Interviewer: How does a binder satisfy an exposed strand's backbone hydrogen bonds while covering the greasy side chains beside it? That is the problem on this class I SAM-dependent methyltransferase from Bacteroidota.

The target is: MDFVIIDGNHRFEPTIRYFNKMKPNLHEYSVVVFDDIHWSKEMEQAWAAIKNDDSVTLTIDLFFIGLVFFRKEQKEKQHFIVQFK

The starting minibinder is: NPVRETETTVVVPEDNEEAMRAGIEELLDQVEAFLLRNSGGDSEAVARQVARQLEIALGIMEYKLRRNQ

A model of the two together, with the target as the first chain:
């Protein structure tokens, strides 16, 4: 799977469950997009857990959606974040 | 060994759609540059894949911004 979009379910447990179910089908060049990552405190907790997952090497938080990458050549995990003012 | 972790934040104004979009595009340009620096021998193919994915993501973002305004 090269590019996957996960529709927002707005709940921590289903979001993490879908992410974990999907990981075996991903490879290092896959991109996963999560919807509504700042919908609620519960969804922000889910997003934080995804960012901390050992397989994740790059995230892009565009506020309404989050992009997740799994590239293996990086020496460090990188997060890019948009903040609205 | 613990993975070293870095976070980069770009602040964009929410009251000016054009400035907001430009700031988001700047952030995505920084992501692309980061991936190119860290992709080894396949840098052109990586850049094309990232650009395509970022264009799709930007379209989704613009749709969501219109819905919330």
């Amino acid at each position: 799977m090269d590019f996957v979009i996960i529709d927002g379910n707005h709940r921590f447990e289903p979001t993490i469950r879908y992410f974990n179910k999907m990981k075996p089908n991903l490879h290092e060049y896959s991109v996963v997009v999560f919807d509504d990552i700042h919908w609620s405190k519960e969804m922000e907790q889910a997003w934080a857990a995804i960012k901390n997952d050992d397989s994740v090497t790059l995230t892009i938080d565009l506020f309404f959606i989050g992009l997740v990458f799994f590239r293996k050549e990086q020496k460090e995990k990188q997060h890019f974040i948009v903040q609205f003012k | 060994n613990p993975v070293r972790e870095t976070e980069t934040t770009v602040v964009v104004p929410e009251d000016n759609e054009e400035a907001m979009r430009a700031g988001i595009e700047e952030l995505l340009d920084q992501v692309e540059a980061f991936l190119l620096r860290n992709s080894g021998g396949d840098s052109e193919a990586v850049a094309r894949q990232v650009a395509r994915q970022l264009e799709i993501a930007l379209g989704i973002m613009e749709y969501k911004l219109r819905r919330n305004q």

Designer: The binder pairs its strand with target residues K77 to K85 and lays two helices across the neighbouring surface. All structures and binding effects described here are computed predictions, not laboratory measurements.

Interviewer: What does K64H do in the binder's second helix?

Designer: It leaves the score about level. Salt bridges to target D35 and D36 give way to a hydrogen bond with D35 and packing against target F64, possibly an even trade. The working design keeps lysine.

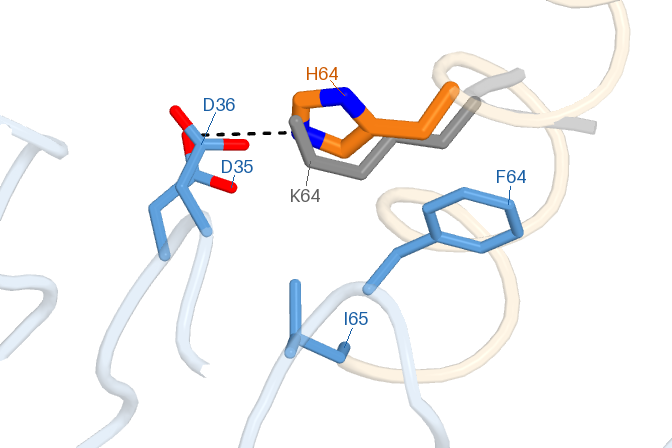
K64H beside target D35, D36, F64 and I65, with the old side chain gray, the new one orange and target residues blue. These views use one predicted model apiece and draw its polar contacts as dashes; the text counts only contacts that most of the models share.

Interviewer: And V10I, in the strand?

Designer: Predicted binding is essentially unchanged, so valine stays. Both residues bond to target I81 and Q83 through the backbone, which an extra methyl group need not disturb.

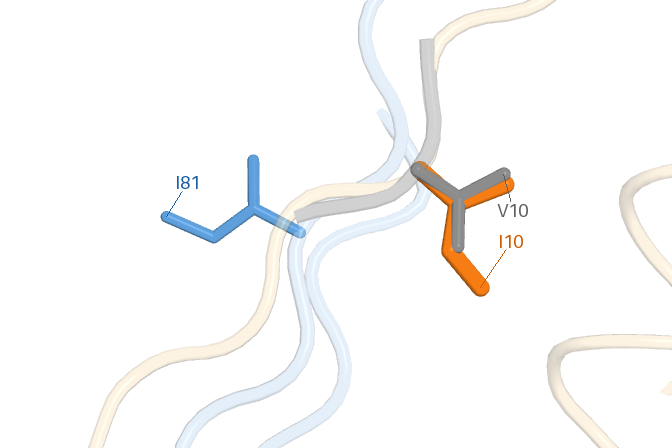
V10I beside target I81.

Interviewer: What about T8V, on the same strand?

Designer: That variant is expected to be a far weaker binder and is dropped. Threonine pairs with the backbone of target H79 and I81, touches F80 and hydrogen-bonds to Q78. Valine yields no reliable placement. Its shape is similar, so the missing hydroxyl is a suspect, though an unproven one.

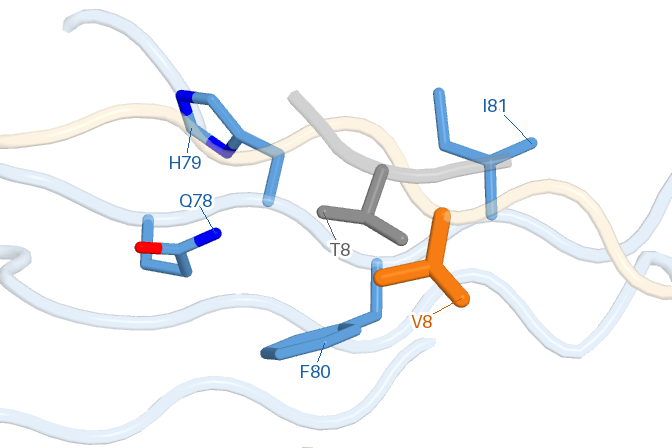
T8V overlaid on the earlier pose, near target Q78, H79, F80 and I81.

Interviewer: How does L35K fare in the first helix?

Designer: It is inferior by the score, so leucine remains. L35 only grazes target L58 and Q74, and the lysine variant has no dependable pose. A charge may be unwelcome there, but such light contacts cannot settle it.

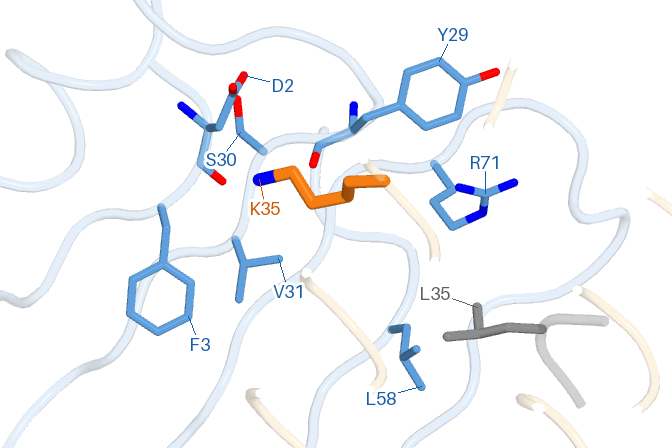
L35K overlaid on the earlier pose, with target residues including Y29, V31, L58 and R71.

Interviewer: Suppose E7K, V11I, L28I and L65V come together?

Designer: They roughly tie with the working design, and none is kept. On the strand, K7 loses the salt bridge to target K51 and contact with H79, while I11 adds target Q83. In the helices, position 28 still has no steady partner, V65 still meets target F64, and M20 leaves target F84. Gains could be masking losses.

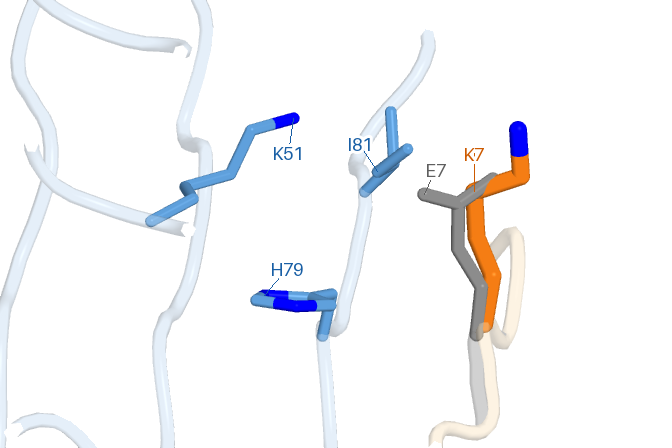
E7K beside target K51, H79 and I81.

Interviewer: And E7V alone?

Designer: The score is about the same, and glutamate stays. Valine rests against target H79 and I81 without the bridge to K51, suggesting that this charge pair is dispensable.

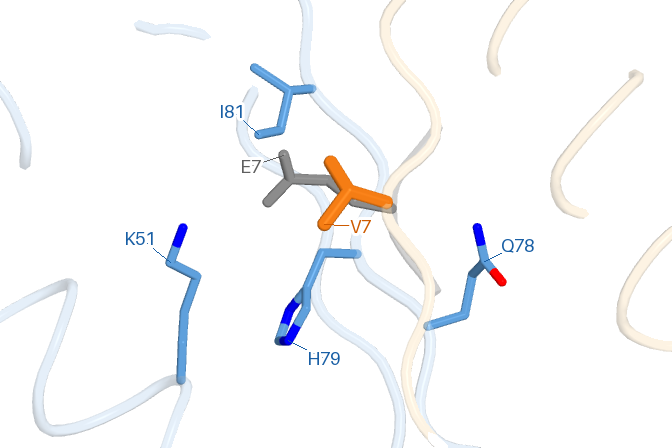
E7V beside target K51, Q78, H79 and I81.

Interviewer: What happens with I56Y in the second helix?

Designer: It is expected to bind about equally well and is not adopted. Tyrosine lies against target F3, as isoleucine does.

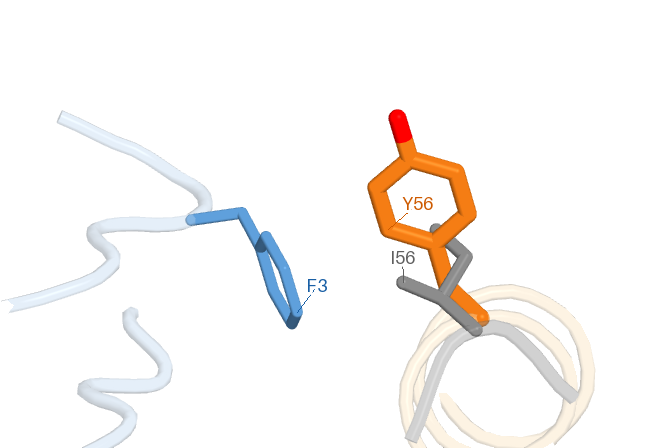
I56Y beside target F3.

Interviewer: Back on the strand, what of V10P?

Designer: By the score it is far inferior, and it is discarded. Valine's backbone bonds to target I81 and Q83, whereas the variant cannot be placed with confidence. Proline lacks an amide hydrogen and constrains the backbone, so it probably breaks the pairing that isoleucine preserves.

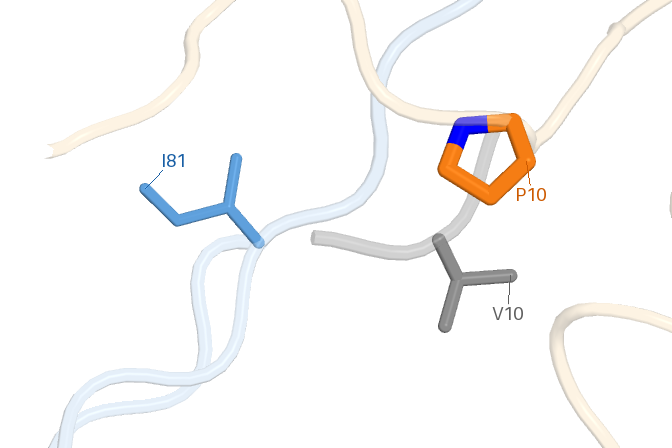
V10P overlaid on the earlier pose, near target I81.

Interviewer: And V11L next door?

Designer: It makes no real difference to the score, so valine remains. Leucine reaches target Q83 as well as K85, and binder V50 picks up target R71. Extra contacts need not improve a prediction.

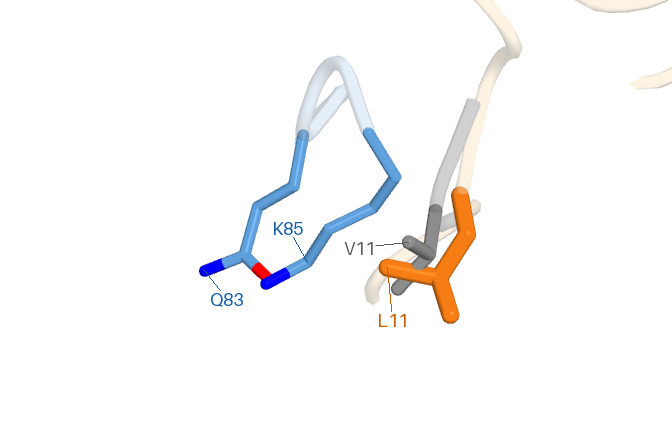
V11L beside target Q83 and K85.

Interviewer: What does I56F give?

Designer: This variant is expected to be a stronger binder and becomes the working design. Position 56 still meets target F3, while binder L35 gains target R71 and binder M20 loses target F84. Since tyrosine brings no gain, a ring alone is not the explanation. Perhaps this patch prefers one without a polar hydroxyl.

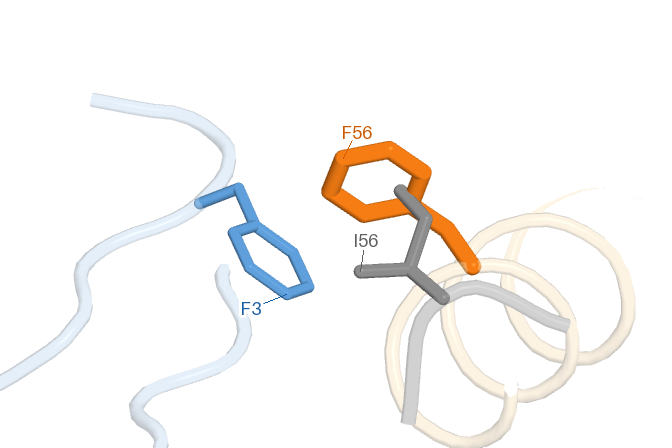
I56F beside target F3.

Interviewer: How about V31A in the first helix?

Designer: It is superior by the score and carried forward. Alanine retains target I60 and F80, and binder M20, I24 and L27 gain target F84, V82 and I81 respectively. A smaller side chain may let the helix settle closer. Binder E14 loses its hold on target K85, and binder T8 its bond to target Q78, so that bond alone seems unlikely to explain T8V.

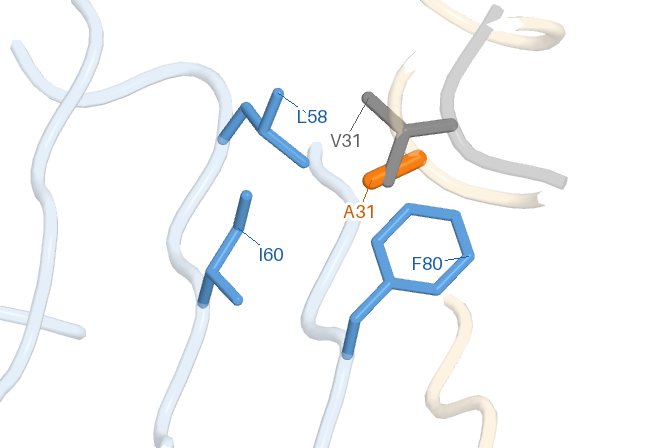
V31A beside target L58, I60 and F80.

Interviewer: And T6V, on the strand?

Designer: A stronger binder is expected, and the substitution is kept. Backbone bonds to target K77 and H79 persist, as does packing against Q78, and valine adds E76. Binder F34 and N38 lose target F80 and Q74. Valine may suit the carbon stretches of these polar target side chains. The same exchange thus has opposite outcomes at binder positions 6 and 8.

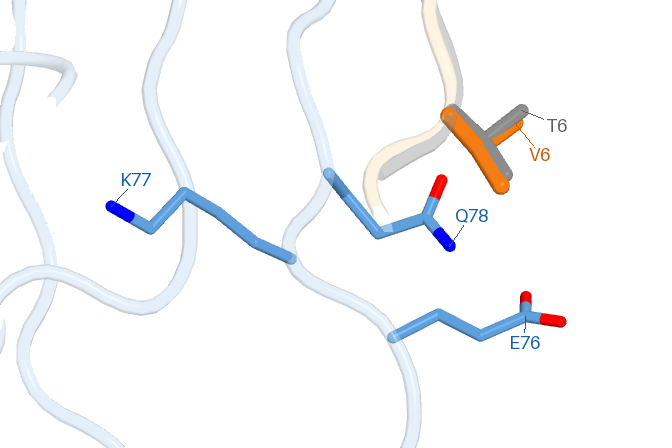
T6V beside target E76, K77 and Q78.

Interviewer: What about Q30R with Q53A, one in each helix?

Designer: The pair is superior by the score, and both join the working design. Arginine leans on target F80 as glutamine does, while alanine gives up packing against target V31 and only skims that area. Binder T8 regains its bond to target Q78, binder F34 meets target E76, and binder D42 makes a backbone hydrogen bond with target Y29. Neither substitution can be credited separately.

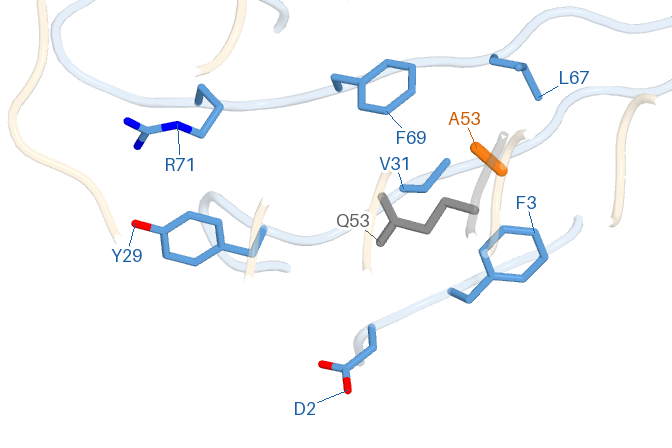
Q53A with target residues including F3, V31, L67 and F69.

Interviewer: What follows from L28K in the first helix?

Designer: It is expected to be a much weaker binder, so leucine stays. L28 now touches target I60, but lysine finds no steady partner. Backbone bonds to target K85 and R71 disappear, as does binder M61's contact with target F64, despite new second-helix contacts with target I60 and L67. Isoleucine is tolerated in the earlier combination, so charge near a hydrophobic surface is a plausible cause.

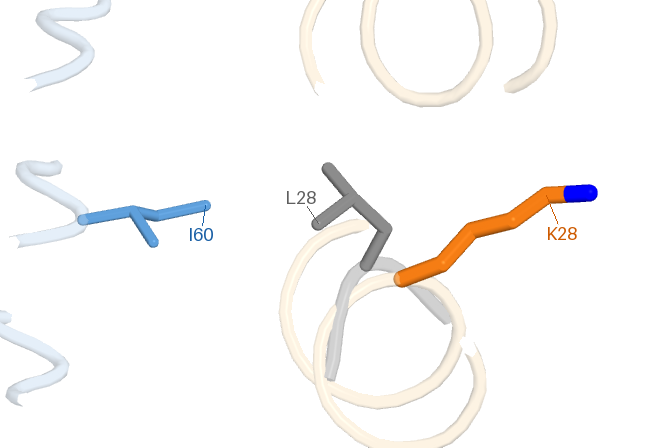
L28K beside target I60.

Interviewer: And E14V, V46T, M61V and N68M together?

Designer: The score rates this variant superior, and all four are kept. In the loop, V14 preserves the contacts with target F84 and K85. In the second helix, T46 trades packing against target Y29 for a hydrogen bond to R71, V61 adds target L62 to F64 and F84, and M68 settles against target F64, which asparagine hardly reaches. Better hydrophobic coverage may contribute, but no substitution is isolated.

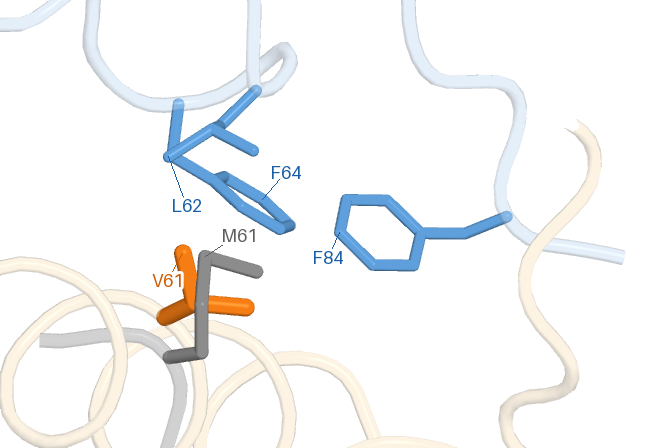
M61V beside target L62, F64 and F84.

Interviewer: What does I24L do in the first helix?

Designer: It is level by the score, and isoleucine remains. Either isomer touches target F84. Contacts around binder F34, L35 and N38 rearrange without evident benefit.

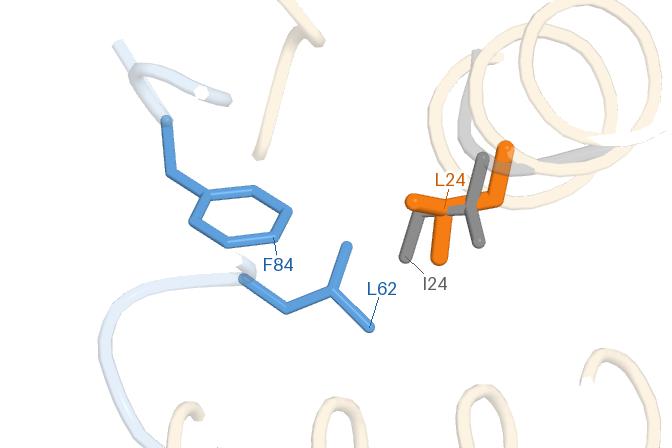
I24L beside target L62 and F84.

Interviewer: Which design is best overall?

Designer: The one carrying T6V, E14V, Q30R, V31A, V46T, Q53A, I56F, M61V and N68M. It is expected to be a far stronger binder than the start, and its interface is confidently predicted.

Its sequence is: NPVREVETTVVVPVDNEEAMRAGIEELLDRAEAFLLRNSGGDSEATARQVARALEFALGIVEYKLRRMQ

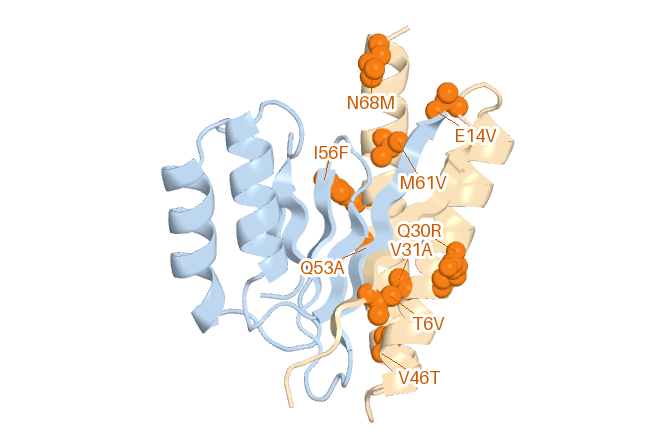
The final complex, with the target pale blue, the binder pale orange and side chains that differ from the start as orange spheres.

Interviewer: So what does this target want from a binder?

Designer: The predictions favor an unbroken strand, binder positions 4 to 12, paired with target K77 to K85, with valine at 6 and threonine at 8. Binder positions 7 and 11 are more forgiving.

In the first helix, they favor leucines at 27, 28 and 35 and a small residue at 31, near target L58, I60 and F80. In the second, they favor phenylalanine at 56 against target F3, I5 and V33. Nonpolar residues at 61, 65 and 68 cover the patch around target F64, although their support comes only from combined substitutions. Binder K64 pairs with target D35 and D36, and histidine serves about as well.

The predictions argue against proline at binder position 10, valine at 8, and lysine at 28 or 35.